Fitting a small binder to a tetratricopeptide repeat protein

How does a small protein cover a surface that mixes tiny side chains with bulky aromatic rings and scattered charges? It has to shield the oily parts from water while leaving polar groups either a partner or access to solvent. That is the problem posed by this mostly helical site on a tetratricopeptide repeat protein from Nostocales.

The target sequence, which may be one domain of the protein: MRPYIEPNNAYAYVGRGAASLFLEQYQAAKTDLDKALEITPNIACAHFFRGLTNYFLKDKQGAIADLQKASALFKLEGELEFAQKADNAIQKIQDS

The starting design, a three-helix minibinder of 63 residues: MKTEKEIILEIVKKRAKEIKKEMDKIIKENGGYYTEETQELLEEIWGIIVGDNSVYMEKLLNQ

Modelled complex:
């Protein structure tokens, strides 16, 4: 449902990057999420996680760009609740 | 004395460390080939970060 299953390693990098993000290891998360999106550019959750990661790395513009991409991709996939979460994050970042 | 939220956060942090280690192993041992295990781990970390009851997103967006 959430990620499309593919015969490549992008999703393992997304998962490791997301775990690193939660553990506040932001540069490690960035490295893995960059690699994931290099392999497969249009992974909605990867853009979502990289957006949050960029925010904590003090790249506010990069964070908003990634979260906007995640929102658009989630909408195309019919994942409107996830798109709303991305939009909420954009709003909070813009207000910070 | 730890609160219930602090205990839950410790459990979730331990699980996130395990997920990170398992993903690292998948990348190194299988070239990162996508498997059912990869999908299950990704869904789990997604839920930890963005789930409806997630303490992480609440703290992130309210700091």
């Amino acid at each position: 449902m959430r990620p499309y299953i593919e015969p490549n390693n992008a999703y393992a990098y997304v998962g490791r990057g997301a775990a690193s993000l939660f553990l506040e290891q932001y540069q490690a998360a960035k490295t893995d999420l960059d690699k994931a999106l290099e392999i497969t550019p249009n992974i909605a959750c990867a853009h979502f996680f990289r957006g949050l990661t960029n925010y904590f790395l003090k790249d506010k513009q990069g964070a908003i760009a990634d979260l906007q991409k995640a929102s658009a991709l989630f909408k195309l996939e019919g994942e409107l609740e996830f798109a709303q979460k991305a939009d909420n994050a954009i709003q909070k970042i813009q207000d910070s | 004395m730890k609160t219930e939220k602090e205990i839950i956060l410790e459990i979730v942090k331990k699980r996130a460390k395990e997920i990170k280690k398992e993903m690292d192993k998948i990348i190194k041992e299988n070239g990162g080939y996508y498997t059912e295990e990869t999908q299950e781990l990704l869904e789990e970390i997604w839920g930890i970060i963005v789930g409806d009851n997630s303490v992480y997103m609440e703290k992130l967006l309210n700091q």

All structures and outcomes here are computed from models of the binding interface, and none is measured.

At the start, the binder's first helix runs over the target's Ala12, Gly15, Ala19 and Phe22. Its second helix sets Trp46 among target phenylalanines, and its third reaches the target's Leu52, Phe56 and Lys92. Each variant is built on the best design so far, the incumbent, and compared with it.

What happens with phenylalanine in place of the binder's Leu61?

Prediction: The change is harmless but no help, and the starting design stays. The ring keeps leucine's contacts from the third helix to the target's Ala89 and Lys92 and adds Asn88, to no evident benefit.

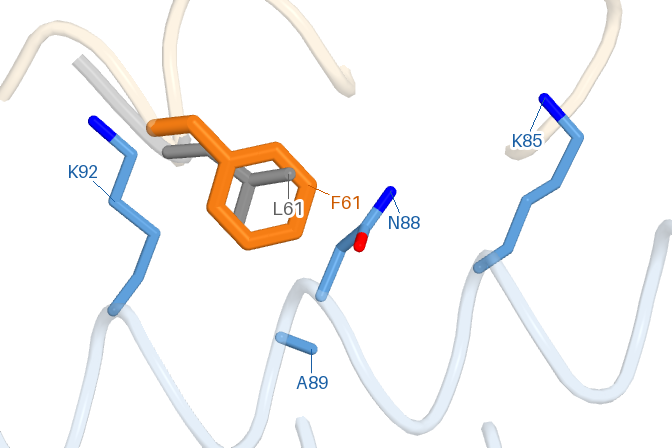
Phenylalanine (orange) in place of Leu61 (gray), with the target's Asn88, Ala89 and Lys92 in blue. Each close-up shows one of several predicted models, with close polar atoms joined by dashes; the text counts only contacts that most of the models share.

What about methionine in place of Lys13, with lysine in place of Glu43?

Prediction: Binding is expected to stay about the same, so neither is kept. Methionine meets the target's Phe22 as lysine does, and position 43 gives up only a glancing contact with the target's Arg2.

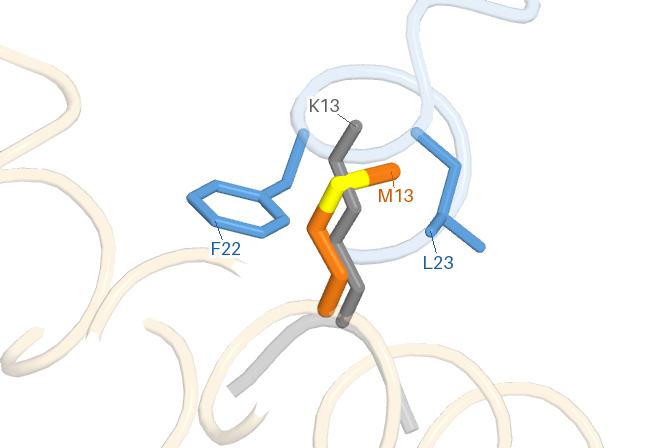
Methionine in place of Lys13, with the target's Phe22 and Leu23.

How does the binder fare with leucine in place of Lys20 and aspartate in place of Glu43?

Prediction: It is about as likely to bind, by the model, and the incumbent stands. Leucine still touches the target's Ala19 but trades a hydrogen bond to Gln25 for contact with Ser20, perhaps an even exchange. Asp43 finds no lasting partner.

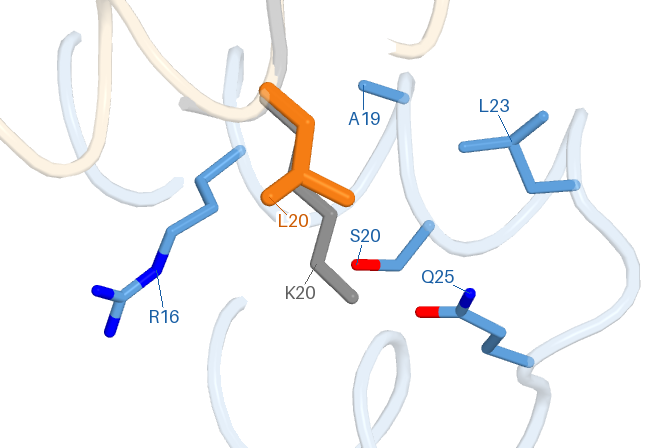
Leucine in place of Lys20, with the target's Ala19, Ser20 and Gln25.

What does leucine in place of Ile27 do?

Prediction: The swap is neutral and is not adopted. Both isomers lie against the target's Ala12, Tyr13 and Arg16, and leucine also reaches Asn9. This spot late in the first helix seems to accept either shape.

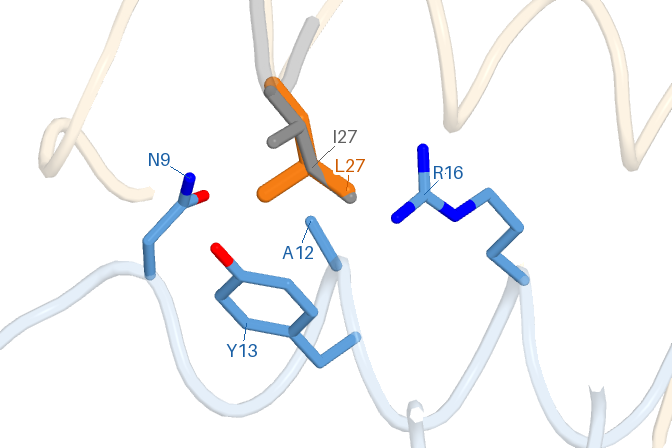
Leucine in place of Ile27, with the target's Asn9, Ala12, Tyr13 and Arg16.

What happens with phenylalanine in place of Leu60?

Prediction: This variant is expected to bind more tightly and becomes the incumbent. From the third helix, leucine reaches only the target's Leu52 and Phe56. Phenylalanine keeps those and adds Tyr55, Ala89, Lys92 and Ile93, probably because its broad ring fills a largely nonpolar hollow that leucine leaves partly empty. Nearby, the binder's Met57 gains contact with the target's Phe48.

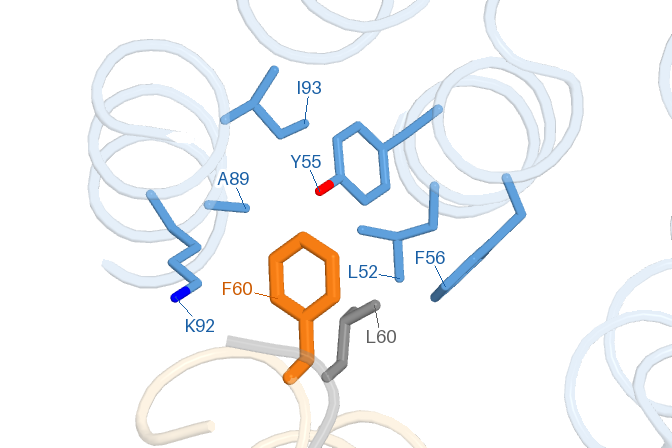
Phenylalanine in place of Leu60, with the target's Leu52, Tyr55, Phe56 and Ile93.

What comes of arginine in place of Lys13, threonine in place of Ile45 and glutamine in place of Tyr56?

Prediction: A much weaker binder is expected, and the changes are dropped. Arg13 loses the target's Leu23, and Thr45 loses its Ala19. Gln56 adds hydrogen bonds to the target backbone at Leu21 and Phe22, while the binder's Val50 loses its backbone bond to the target's Lys85. Polar threonine may suit the alanine patch poorly, but no change is tested alone.

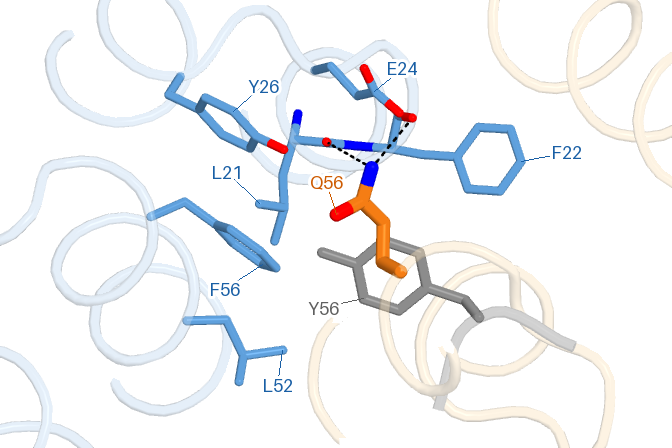
Glutamine in place of Tyr56, with the target's Leu21 and Phe22.

What about tryptophan in place of Ile19?

Prediction: The design is far less likely to bind, by the model, so Ile19 stays. Isoleucine has no stable contact with the target. Tryptophan reaches the target's Ala19, but the binder's Ile45 loses that same residue, and Ile48 loses the target's Phe22. The bulky ring on the first helix may crowd the second out of position.

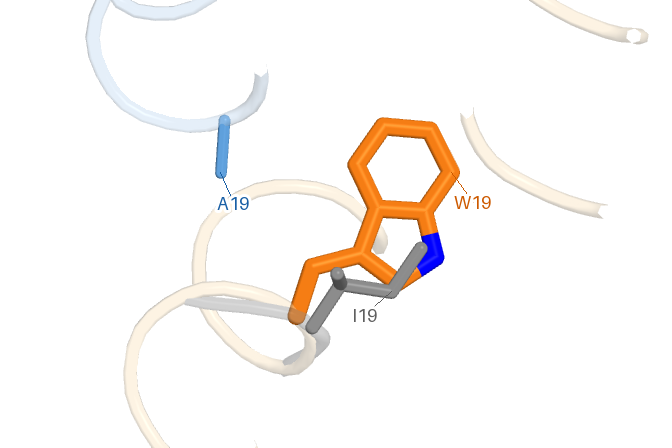
Tryptophan in place of the binder's Ile19, with the target's Ala19.

How do tyrosine in place of Ile27 and tryptophan in place of Ile45 fare?

Prediction: The pair is very harmful in the model and is discarded. Tyr27 only grazes the target's Tyr13, giving up Ala12 and Arg16. Trp45 adds the target's Gly15 and Phe22, yet the binder's Tyr34 and Thr38 both come away from the target's Tyr11. One or both rings may be too large for these closely fitted helices.

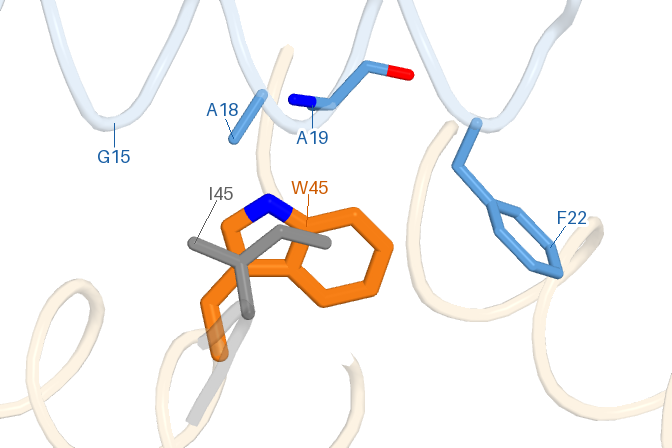
Tryptophan in place of Ile45, with the target's Gly15, Ala18, Ala19 and Phe22.

What follows from threonine in place of Ile19 and tyrosine in place of Phe60?

Prediction: The variant is expected to bind far more weakly, and the incumbent holds. Thr19 just brushes the target's Gly15. Tyr60 retains only Phe56 from the target hollow, and the binder's Thr38 and Leu42 lose the target's Tyr11. The cost of burying a hydroxyl could explain tyrosine's retreat, though Thr19 may share the blame.

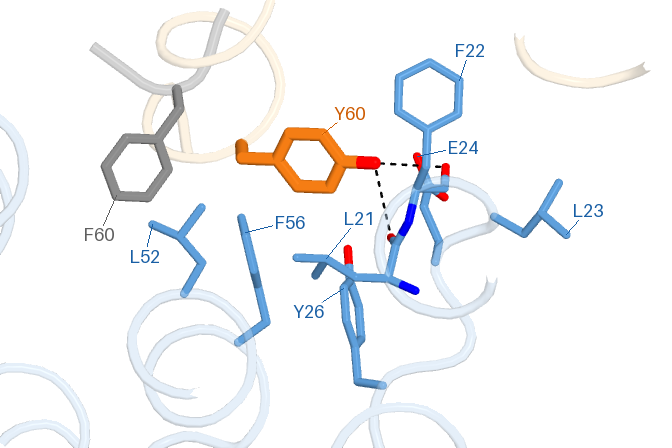
Tyrosine in place of Phe60, with the target's Leu21, Tyr26, Leu52 and Phe56.

What about leucine in place of Met23, valine in place of Thr38 and alanine in place of Val50?

Prediction: Together they are helpful in the model, and all three carry forward. The binder's new Leu23 covers the target's Ala12, Gly15 and Arg16, as methionine does. Val38 keeps the target's Tyr11 and Ala12, where a methyl may fit better than threonine's hydroxyl. Ala50 no longer rests against the target's Lys85 but keeps its backbone hydrogen bond to it. The binder loop spanning Gly31 to Tyr34 also gains contact with the target's Pro7 and hydrogen bonds to Asn8 and Asn9. No single change can claim the credit.

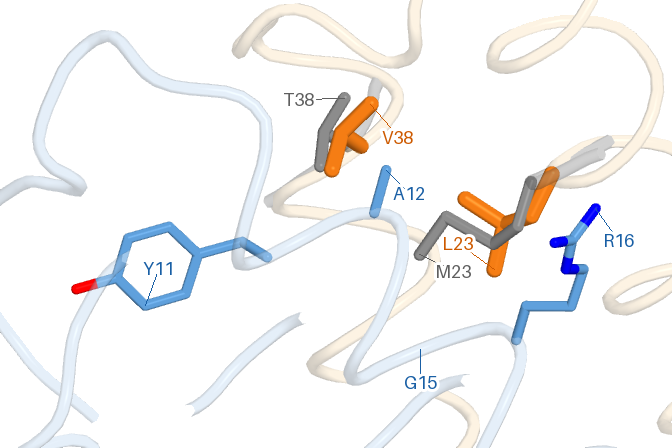
Leucine in place of Met23 and valine in place of Thr38, with the target's Tyr11, Ala12, Gly15 and Arg16.

What happens with glutamate in place of both Val12 and Tyr33?

Prediction: The result is expected to be a stronger binder and takes over as incumbent. Glu12 touches the target's Phe22 as valine does. In the loop, Glu33 gives up the target's Pro7 and only skims Asn9. These contacts do not explain the gain.

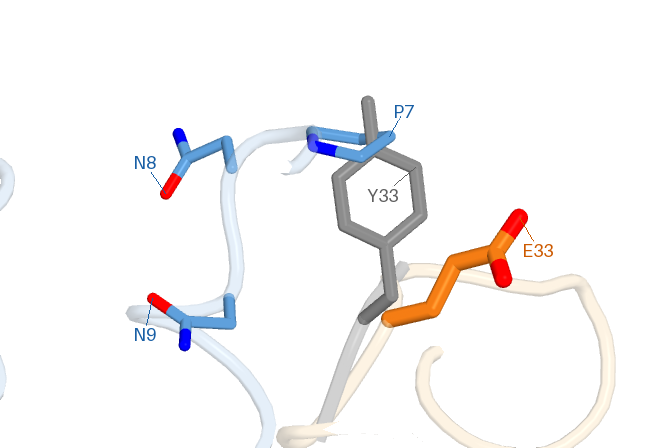
Glutamate in place of Tyr33, with the target's Pro7, Asn8 and Asn9.

What does phenylalanine in place of Tyr34 do?

Prediction: Modelled binding hardly moves, and tyrosine stays. Either ring leans from the loop onto the target's Tyr11, suggesting that the hydroxyl matters little.

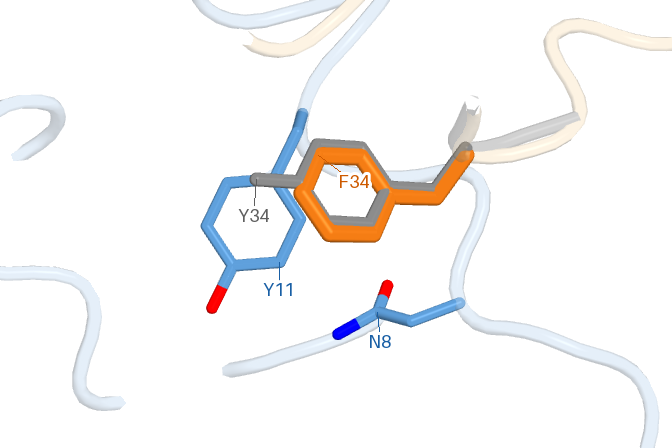
Phenylalanine in place of Tyr34, with the target's Asn8 and Tyr11.

How about threonine in place of Ile19, isoleucine in place of Val38 and tryptophan in place of Gln63?

Prediction: This variant is less likely to bind, by the model, and is set aside. Thr19 loses a faint contact with the target's Ala19, while positions 38 and 63 keep their partners. The clearer losses lie elsewhere: Gly31, Tyr34 and Leu61 part from the target's Asn9, Tyr11 and Lys92, respectively. The binder may sit differently, though which change is responsible is unclear.

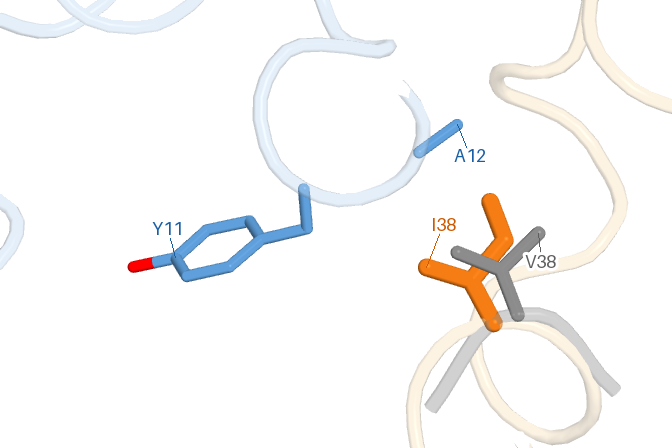
Isoleucine in place of Val38, with the target's Tyr11 and Ala12.

What comes of threonine in place of Glu33?

Prediction: Little difference is expected, and glutamate remains. Both residues sit at the fringe of the interface near the target's Asn9, with threonine also brushing Asn8.

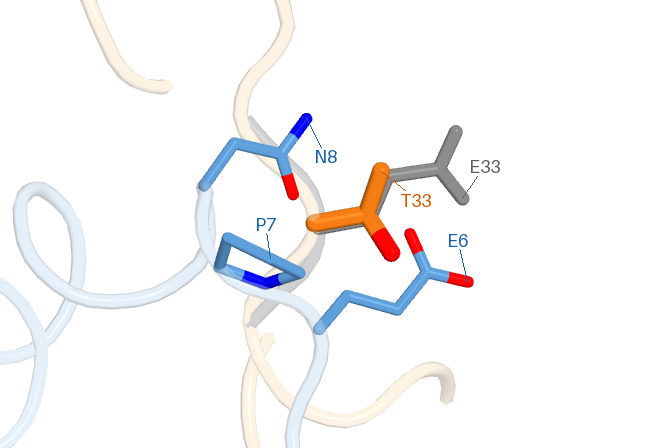
Threonine in place of Glu33, with the target's Glu6, Pro7 and Asn8.

What about aspartate in place of Glu12 and glutamate in place of Asp52?

Prediction: The pair is harmless in the model but does not displace the incumbent. Asp12 still meets the target's Phe22. Glu52 loses the salt bridge to the target's Lys85 but also eases away from its like-charged Glu81. That relief, and a new backbone hydrogen bond from the binder's Gly51 to Lys85, may compensate.

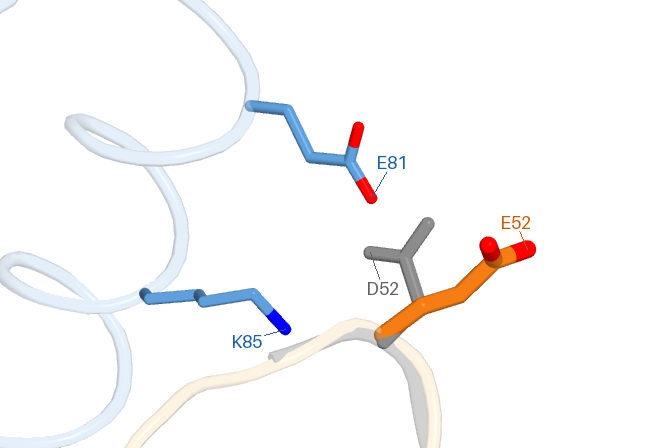
Glutamate in place of Asp52, with the target's Glu81 and Lys85.

How does glutamine in place of Leu61 fare?

Prediction: It is expected to bind about as tightly, so leucine is retained. Glutamine keeps the target's Asn88 and lets go of Lys92. With phenylalanine also neutral here, the position appears tolerant.

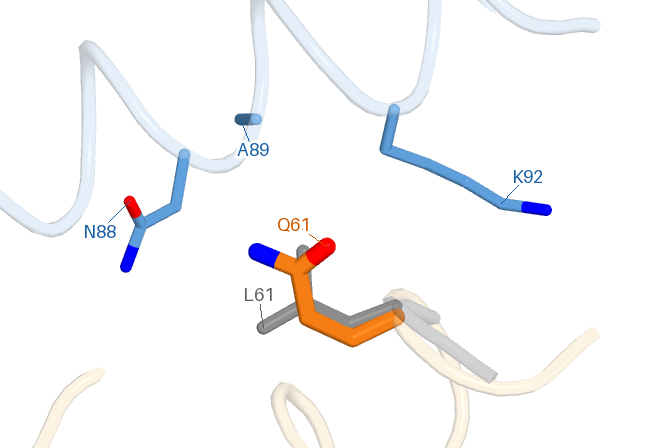
Glutamine in place of Leu61, with the target's Asn88, Ala89 and Lys92.

What happens with methionine in place of Trp46 and tryptophan in place of Ile49?

Prediction: Computed binding is far weaker, and both are rejected. Met46 loses the target's Phe48 and Phe74. Trp49 gains the target's Leu21 and Leu52 and a hydrogen bond to the backbone of Ala18. A large ring one turn along the second helix apparently cannot replace one within the aromatic cluster, although either change could be at fault.

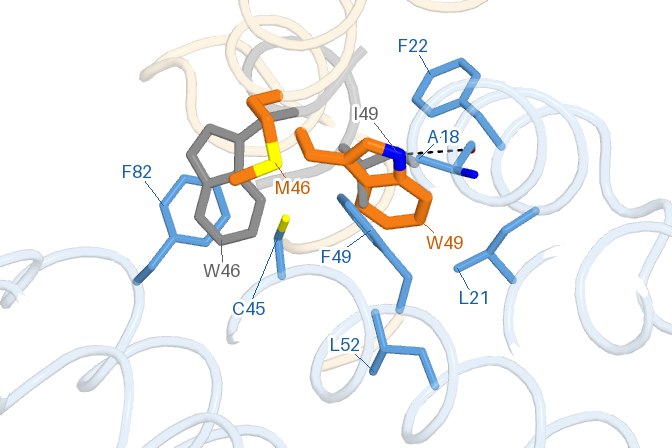
Methionine in place of Trp46 and tryptophan in place of Ile49, with the target's Ala18, Phe22, Phe49 and Phe82.

What about phenylalanine in place of the binder's Leu23 and aspartate in place of Asn30?

Prediction: The variant is about as likely to bind, by the model, and the incumbent stays. Phe23 covers the same target residues, Ala12, Gly15 and Arg16, and position 30 has no steady partner either way. Val38 and Leu42 lose the target's Ala12 and Cys45, respectively, at no apparent cost.

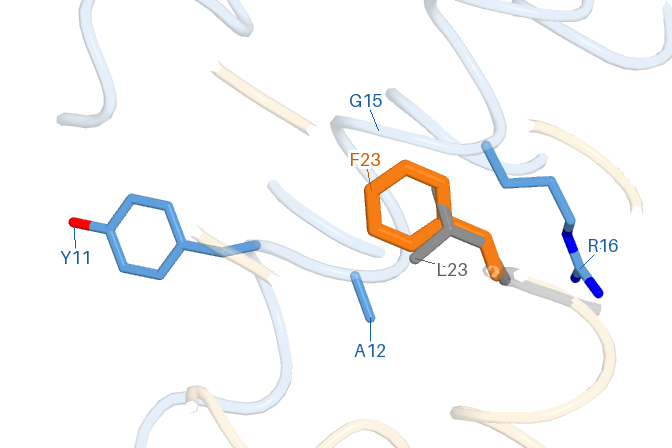
Phenylalanine in place of the binder's Leu23, with the target's Ala12, Gly15 and Arg16.

The best design overall carries Glu12, Leu23, Glu33, Val38, Ala50 and Phe60. It is predicted to bind far more tightly than the start, with a confidently modelled interface.

Its sequence: MKTEKEIILEIEKKRAKEIKKELDKIIKENGGEYTEEVQELLEEIWGIIAGDNSVYMEKFLNQ

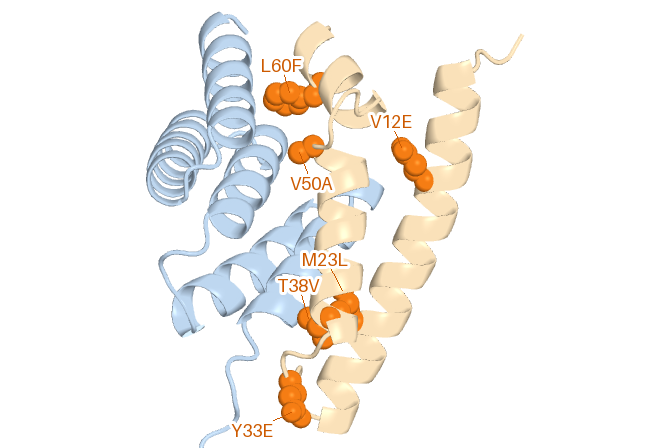
The final complex, with the target pale blue, the binder pale orange and side chains that differ from the start as orange spheres.

The predictions favor a binder that spreads nonpolar side chains of well-matched size across this target. The clearest case is Phe60, in the hollow between the target's Phe56 and Ile93. Trp46 in the phenylalanine cluster and aliphatic residues at 27, 45 and 49 also appear to carry the interface, though the evidence comes mostly from combined changes. Nonpolar side chains at 23 and 38 and a ring at 34 cover the region around the target's Tyr11 and Ala12. Among the polar contacts, the binder's Asp24 pairs with the target's Arg16 but is never varied, while the Asp52 salt bridge seems replaceable.

The predictions disfavor tryptophan at binder position 19 and, less certainly, threonine at 19 or 45, tyrosine at 27 or 60, methionine at 46 and tryptophan at 45 or 49. Added bulk seems to pay only where the target has room for it and the binder's other contacts stay in place.